# Side-chain swaps in a minibinder against a PepSY-like domain protein

An aspartate at the very end of the target chain marked the binding site, placing negative charge beside a stretch of accessible strand backbone and a hydrophobic patch. The target was a putative beta-lactamase-inhibitor-like PepSY-like domain-containing protein from Sphingobacteriaceae.

Target sequence: MKSLLKITLSVLLLFTITTAPAQDKAVSFTRLPAKAQAFVKKHFSEKEVVKVSMDTEYLFKKEYEVTLRSGSNIEFDADGAWKKVEMKGSPVPAILIPATITQYIHKSFPNTFVKGIVKNRNGYEIEISNGLDLEFTNEGKFIRIDD

Starting minibinder, 83 residues: QEEGLSPEEQEQARLEMAAKIFDKMNKANGPKGSLSQTAEQFAQLYQERHNERVAAGEKYTRNEEKILVARFYSELAEQQAQQ

The predicted pose of the binder on its target:
């Protein structure tokens, strides 16, 4: 009786330890943070989502990636704030791009559109349709063309 | 900046920068929209345009020059498409 109970508890503990979350794990849309779910519904469509991935490999923080039917890709931090939008077949939604950045790009690179935007602590990284990558401050001031 | 470099070093840095921008833009345009020039041919054509602008008294920063290189690419691509 007592030895069987000890064995059962030990097996359960070992099993739970070995089931720690894997890196790039496919999950359902409802596993996204509520903020990220709202973002996808507002700017895109839940119907267009073909994959949601969760990655917890680094620093115990979850990151989320949403792939759309078009091949477009959106990345979110653990809180559901968007970090990256990369588009296929259509431009990045204009509302995501600071107006100062849009104005600069229209003036400096006519006949282009924004394909990708990364928002980080220090500003924005923008990919435009002519193949150039641009850096801007948080205030939307142009810094450089990345080469 | 280019200050502190010899004229030859400044020219070489300009040629290298122009070739890098060409490679990025040519890759993005694919086979139908890309220029027929090599990166070296493009950079040399840009250097000639640069020399004309400087002779006319123009000055620009490195970032402004990168924009001018990108516009020069677009100008040549438009000309090629009209042939």
């Amino acid at each position: 009786m007592k030895s069987l109970l000890k064995i059962t508890l030990s097996v359960l503990l070992l099993f739970t330890i070995t089931t720690a979350p894997a890196q790039d794990k496919a999950v359902s849309f409802t596993r996204l943070p509520a903020k990220a779910q709202a973002f996808v519904k507002k700017h895109f469509s839940e119907k267009e989502v073909v994959k949601v991935s969760m990655d917890t490999e680094y620093l115990f923080k979850k990151e989320y990636e949403v792939t759309l039917r078009s091949g477009s890709n959106i990345e979110f931090d653990a809180d559901g704030a968007w970090k990256k939008v990369e588009m296929k077949g259509s431009p990045v939604p204009a509302i995501l791009i600071p107006a100062t950045i849009t104005q600069y790009i229209h003036k400096s690179f006519p006949n282009t559109f924004v394909k990708g935007i990364v928002k980080n602590r220090n500003g924005y990284e923008i990919e435009i349709s002519n193949g150039l990558d641009l850096e801007f401050t948080n205030e939307g001031k142009f810094i450089r063309i990345d080469d | 900046q280019e200050e502190g470099l010899s004229p030859e070093e400044q020219e070489q840095a300009r040629l290298e920068m122009a070739a890098k921008i060409f490679d990025k833009m040519n890759k993005a345009n694919g086979p139908k929209g890309s220029l027929s020039q090599t990166a070296e041919q493009f950079a040399q054509l840009y250097q000639e345009r640069h020399n004309e602008r400087v002779a006319a008294g123009e000055k620009y920063t490195r970032n402004e020059e990168k924009i001018l290189v990108a516009r020069f690419y677009s100008e040549l691509a438009e000309q090629q498409a009209q042939q």

All structures and outcomes were computed, and none was confirmed by experiment.

On binder helix 1, Lys24 lay against target Leu132 and Asp147 and hydrogen-bonded to the Asp146 backbone, while Met25 rested on target Asn130 and Leu132. On helix 3, Asn63, Lys66 and Arg71 hydrogen-bonded to the target backbone at Ile143, Ile145 and Ser108, respectively. Binder Lys66 also formed a salt bridge with target Asp147, and binder Ile67 met target Phe109.

Each candidate was built from the incumbent, the best design so far, and compared with it. All swaps were in the binder.

## Asparagine 63 to histidine, lysine 66 to arginine

This candidate was predicted to bind more weakly than the starting design, which remained the incumbent. His63 only grazed target Ile143 and Arg144, losing asparagine's packing and hydrogen bond. Arg66 kept the salt bridge to target Asp147 but not the bond to the Ile145 backbone, suggesting that charge alone did not reproduce lysine's fit.

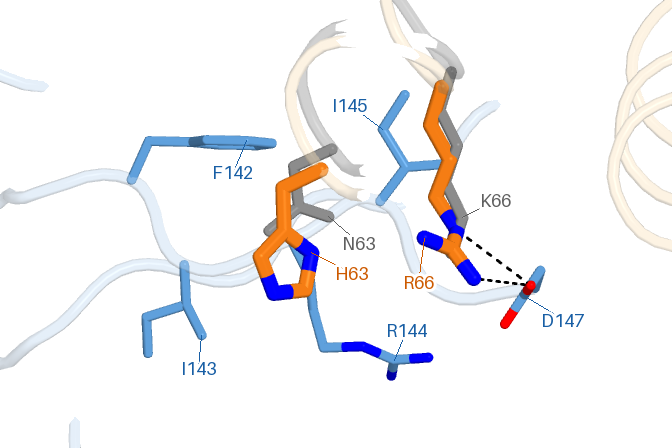
Asparagine 63 to histidine and lysine 66 to arginine near target Ile143, Ile145 and Asp147, with old side chains gray, new ones orange and target residues blue. Dashes in these pictures mark polar contacts in a single prediction; only those that persist from model to model count as bonds in the text.

## Methionine 25 to tyrosine, alanine 28 to glycine, arginine 71 to leucine

The modelled complex was far less tight than the incumbent's. No reliable pose emerged, so any explanation is inference. Leucine's side chain could not replace arginine's hydrogen bond to target Ser108, tyrosine may have fitted methionine's space poorly, and glycine may have loosened helix 1.

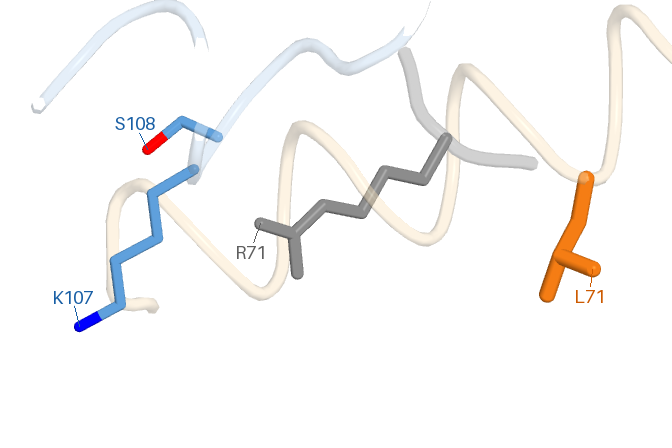
Arginine 71 to leucine, overlaid on the incumbent's pose, near target Lys107 and Ser108.

## Lysine 24 to arginine, asparagine 63 to leucine

The computed consequence for binding was a loss. Arg24 gained a salt bridge to target Asp133, and Leu63 lay along target Phe142, Ile143 and Arg144. However, binder positions 63 and 66 both lost their hydrogen bonds to the target strand, which may have outweighed the new contacts.

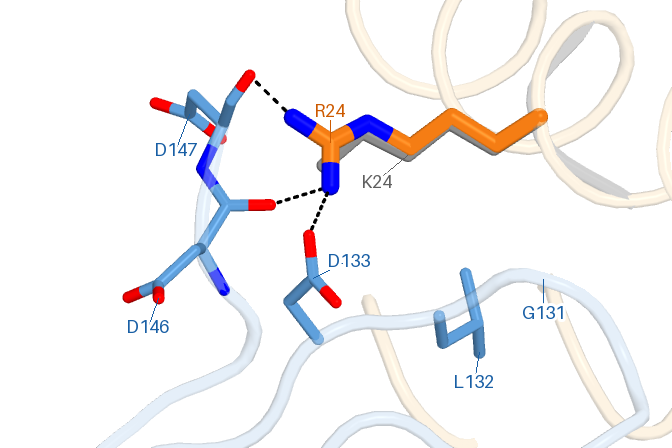
Lysine 24 to arginine near target Asp133, Asp146 and Asp147, with the incumbent overlaid on the new pose.

## Alanine 28 to glycine, asparagine 63 to histidine, isoleucine 67 to leucine

On this prediction, the swaps would make binding weaker. Leu67 reached target Ile145 as well as Phe109, and binder Asn29 met target Asn130, while Gly28 stayed peripheral. Yet the hydrogen bonds from binder positions 63, 66 and 71 all disappeared, and added packing apparently did not compensate.

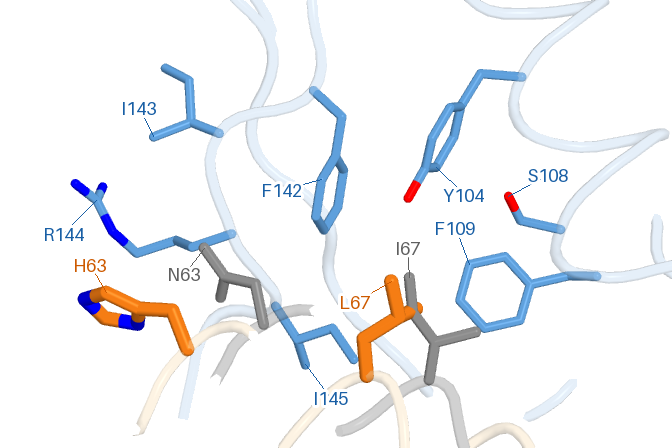
Isoleucine 67 to leucine and asparagine 63 to histidine near target Phe109, Arg144 and Ile145.

## Lysine 66 to arginine, alanine 70 to glutamate

Severe impairment of predicted binding followed, and the binder could not be placed reliably. Ala70 had sat just within reach of target Phe109 and Leu132, hydrophobic surroundings that probably disfavored a larger, charged side chain.

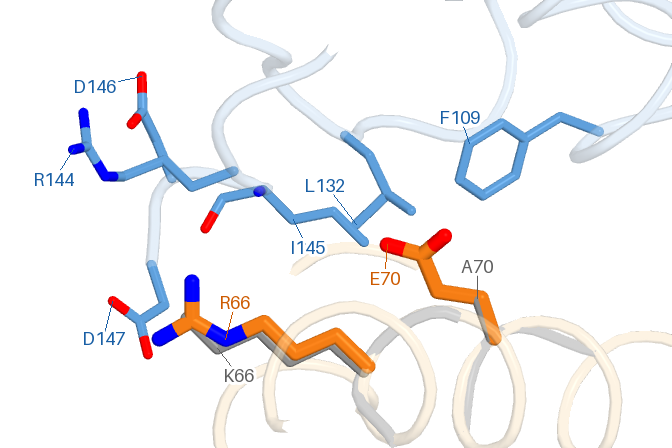
Lysine 66 to arginine and alanine 70 to glutamate, overlaid on the incumbent's pose, near target Phe109, Leu132 and Asp147.

## Methionine 25 to glutamine, asparagine 63 to tyrosine, arginine 71 to isoleucine

This candidate was expected to bind far more weakly than the incumbent, and its position was uncertain. Glutamine put a polar amide where methionine had covered target Leu132, while the other swaps replaced two hydrogen-bond partners of the target backbone. Any of the three could have contributed.

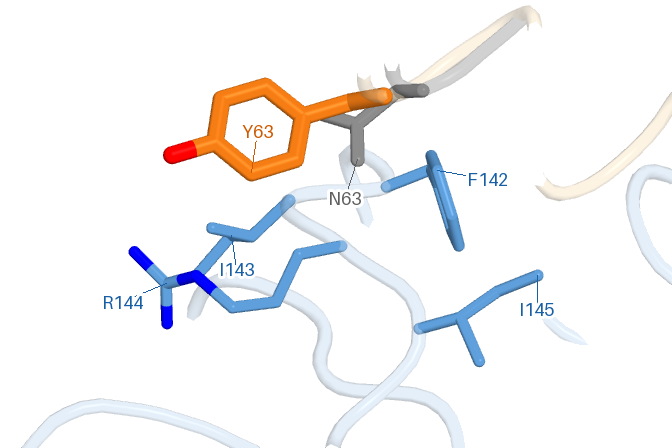
Asparagine 63 to tyrosine near target Phe142, Ile143 and Arg144.

## Methionine 25 to alanine, alanine 70 to isoleucine

The predicted complex was much less tight than the incumbent's and had no dependable geometry. Ala25 was probably too short to cover target Asn130 and Leu132, while branched Ile70 may have crowded target Phe109.

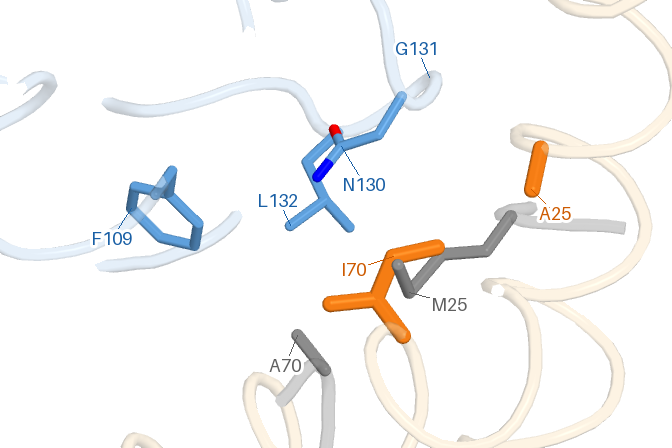
Alanine 70 to isoleucine and methionine 25 to alanine near target Phe109, Asn130 and Leu132.

## Lysine 24 to isoleucine, methionine 25 to glutamate, lysine 66 to methionine

The result was a large loss in computed binding, with no trustworthy pose. The swaps removed both positive charges beside target Asp147 and added a negative one nearby, plausibly repelling the target's acidic terminus.

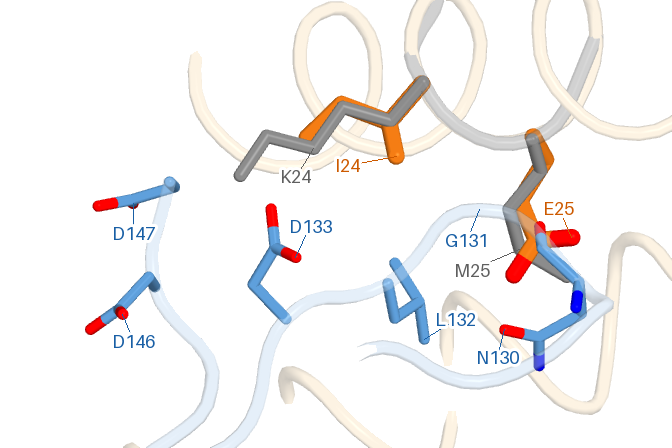
Lysine 24 to isoleucine and methionine 25 to glutamate, overlaid on the incumbent's pose, near target Leu132, Asp146 and Asp147.

## Lysine 24 to arginine, alanine 28 to valine, asparagine 63 to arginine

As modelled, these swaps would make binding far weaker. The contacts were unresolved, but Arg63 may have repelled target Arg144, and Val28 may have crowded the target loop around Asn130.

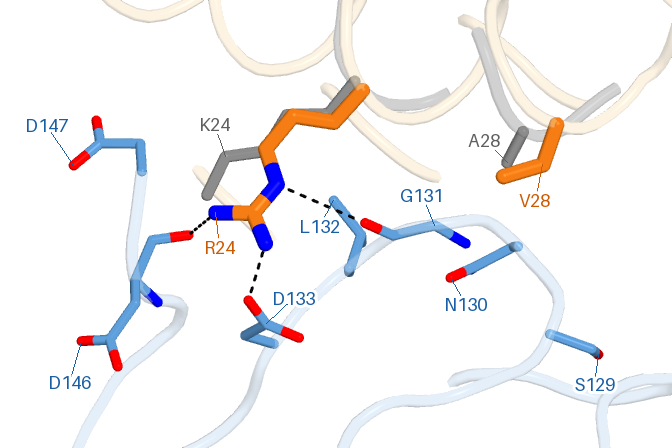
Lysine 24 to arginine and alanine 28 to valine near target Asn130, Asp133 and Asp147.

## Asparagine 29 to alanine, arginine 71 to glutamine

Predicted binding was enhanced, and this candidate became the incumbent. Gln71 kept the hydrogen bond to the target Ser108 backbone with a shorter, neutral side chain. Ala29, like asparagine before it, made no lasting contact but may have stabilized its helix. Binder Ile67 gained packing against target Phe142, while binder Lys66 lost its backbone bond, so the contacts did not fully explain the gain.

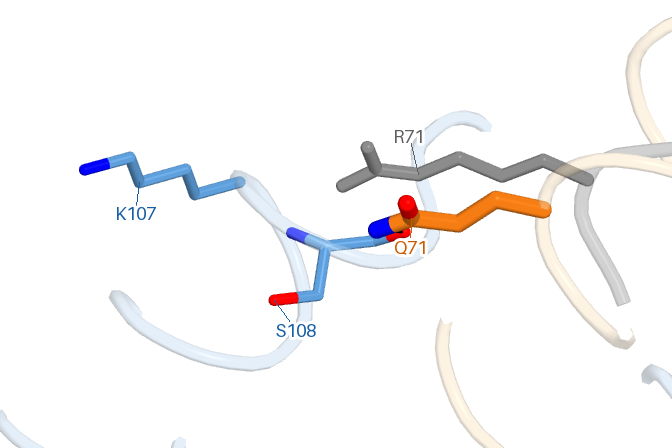
Arginine 71 to glutamine near target Lys107 and Ser108.

## Lysine 66 to glutamate, alanine 70 to serine, glutamine 71 to methionine

This candidate was predicted to bind far more weakly than the new incumbent. Glu66 hydrogen-bonded to the target Ile145 backbone, but the salt bridge to target Asp147 was gone, probably replaced by repulsion. Ser70 only brushed target Phe109, where alanine had rested in the incumbent, and Met71 lost the bond to target Ser108.

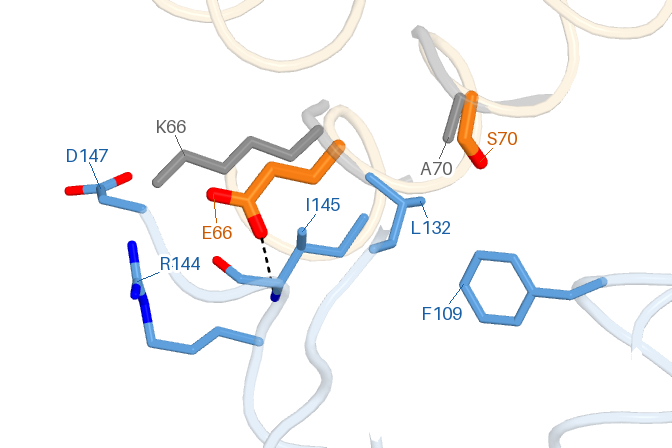
Lysine 66 to glutamate and alanine 70 to serine near target Phe109, Ile145 and Asp147.

## Lysine 32 to glutamate, arginine 62 to tyrosine, asparagine 63 to aspartate

The modelled complex was tighter than the incumbent's, and all three swaps were kept. Asp63 added a salt bridge to target Arg144, Tyr62 grazed target Asp147, and Glu32 made no consistent contact. Binder Lys24 and Lys66 gained bonds to the target backbone at Asp147 and Ile145, although binder Ala70 lost its packing against target Phe109. Better charge matching around target Arg144 may have helped.

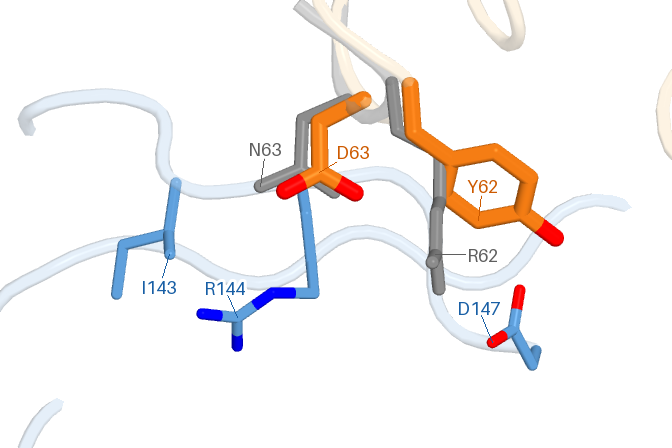
Asparagine 63 to aspartate and arginine 62 to tyrosine near target Arg144 and Asp147.

## Lysine 24 to alanine, glutamine 71 to arginine

The computed consequence for binding was a large loss. Ala24 lacked lysine's hydrogen bonds to the target backbone at Asp146 and Asp147, and only skimmed target Asn130 and Gly131. Arg71 did not recover the bond to target Ser108 that it had made in the starting design. The binder had apparently lost two separate anchors.

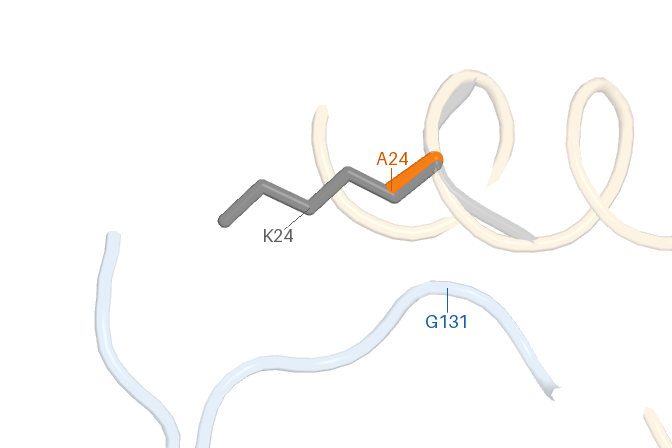
Lysine 24 to alanine near target Gly131, with the incumbent overlaid on the new pose.

## Lysine 24 to tryptophan, methionine 25 to serine, alanine 28 to threonine

On this prediction, binding would be far weaker, and no credible arrangement emerged. The swaps removed lysine's amine and methionine's hydrophobic reach while adding bulk beside target Asn130, probably undoing the fit of helix 1.

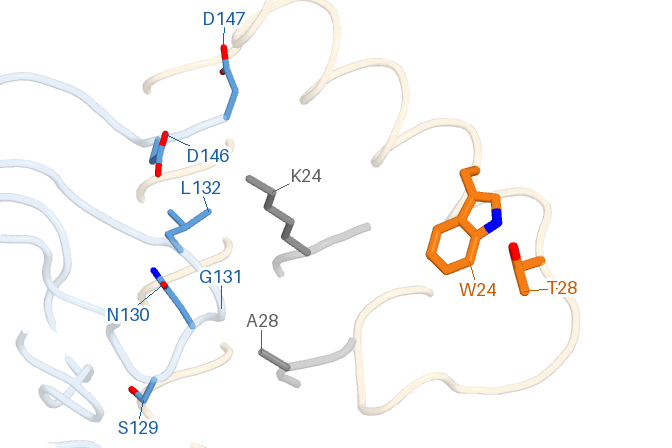
Lysine 24 to tryptophan and alanine 28 to threonine, overlaid on the incumbent's pose, near target Asn130, Asp146 and Asp147.

## Tyrosine 62 to histidine, aspartate 63 to glutamate, isoleucine 67 to valine

Enhancement of predicted binding followed, and the swaps were carried forward. Val67 contacted target Phe109 along with Phe142 and Ile145, whereas the incumbent's isoleucine had met only the latter two. The smaller side chain may have seated better in this patch. His62 made no persistent contact, and Glu63 lay against target Arg144 without the salt bridge, so that bridge appeared dispensable.

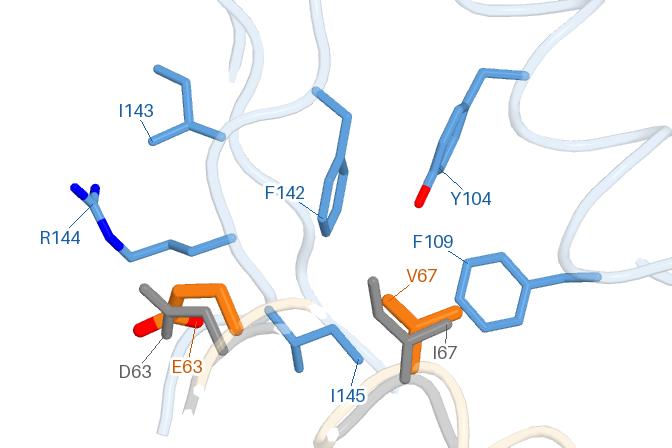
Isoleucine 67 to valine and aspartate 63 to glutamate near target Phe109, Phe142, Arg144 and Ile145.

## Lysine 24 to arginine, alanine 70 to leucine, glutamine 71 to arginine

This candidate was expected to bind far more weakly than the incumbent and could not be positioned with confidence. Leu70 may have been too large beside target Phe109 and Leu132, and the arginines may have disturbed the bonds to the target backbone at Asp146 and Ser108.

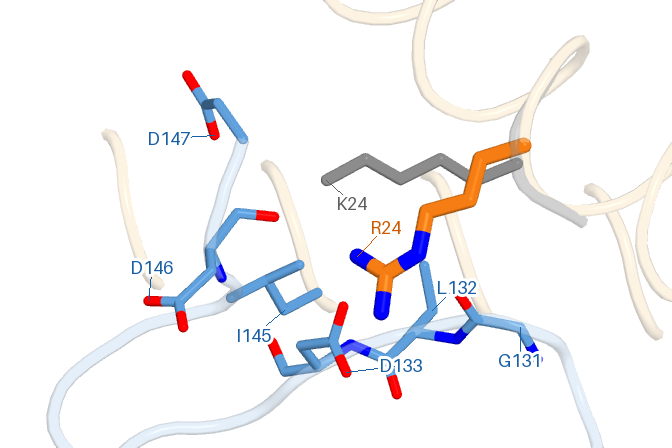
Lysine 24 to arginine, overlaid on the incumbent's pose, near target Asp133, Asp146 and Asp147.

## The final design and what the predictions favored

The best design was the candidate that introduced His62, Glu63 and Val67 while retaining Ala29, Glu32 and Gln71. It was predicted to bind far more strongly than the start, with a confidently modelled interface.

Final sequence: QEEGLSPEEQEQARLEMAAKIFDKMNKAAGPEGSLSQTAEQFAQLYQERHNERVAAGEKYTHEEEKVLVAQFYSELAEQQAQQ

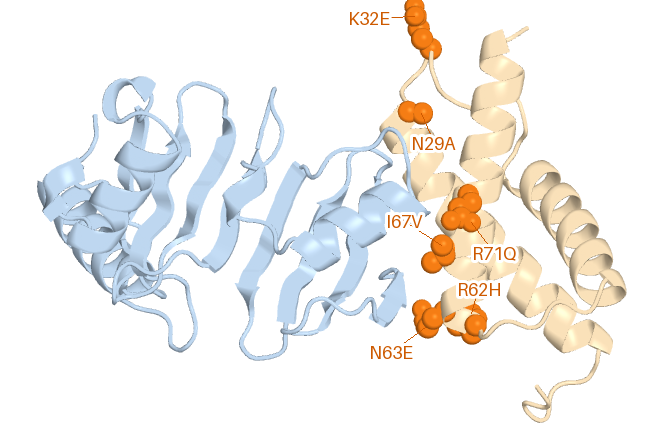
The whole final complex, with the target pale blue, the binder pale orange and side chains that differ from the start as orange spheres.

Because no swap was tested alone, the preferences at individual positions are inferences. The predictions favored lysines at binder positions 24 and 66, bonding to the target backbone beside its acidic terminus, and glutamine at 71, bonding to the backbone of target Ser108. They also favored an acidic residue at binder position 63 facing target Arg144, methionine at 25 over target Asn130 and Leu132, and a compact hydrophobic valine at 67 among target Phe109, Phe142 and Ile145. Alanine suited binder positions 28 and 70, where room seemed limited.

The predictions disfavored candidates that replaced Met25 or either interface lysine, even when arginine preserved the lysine's charge. Other features to avoid in the binder were added bulk or polarity at 28 and 70, glycine at 28, aromatic, hydrophobic or positive residues at 63, and nonpolar residues at 71.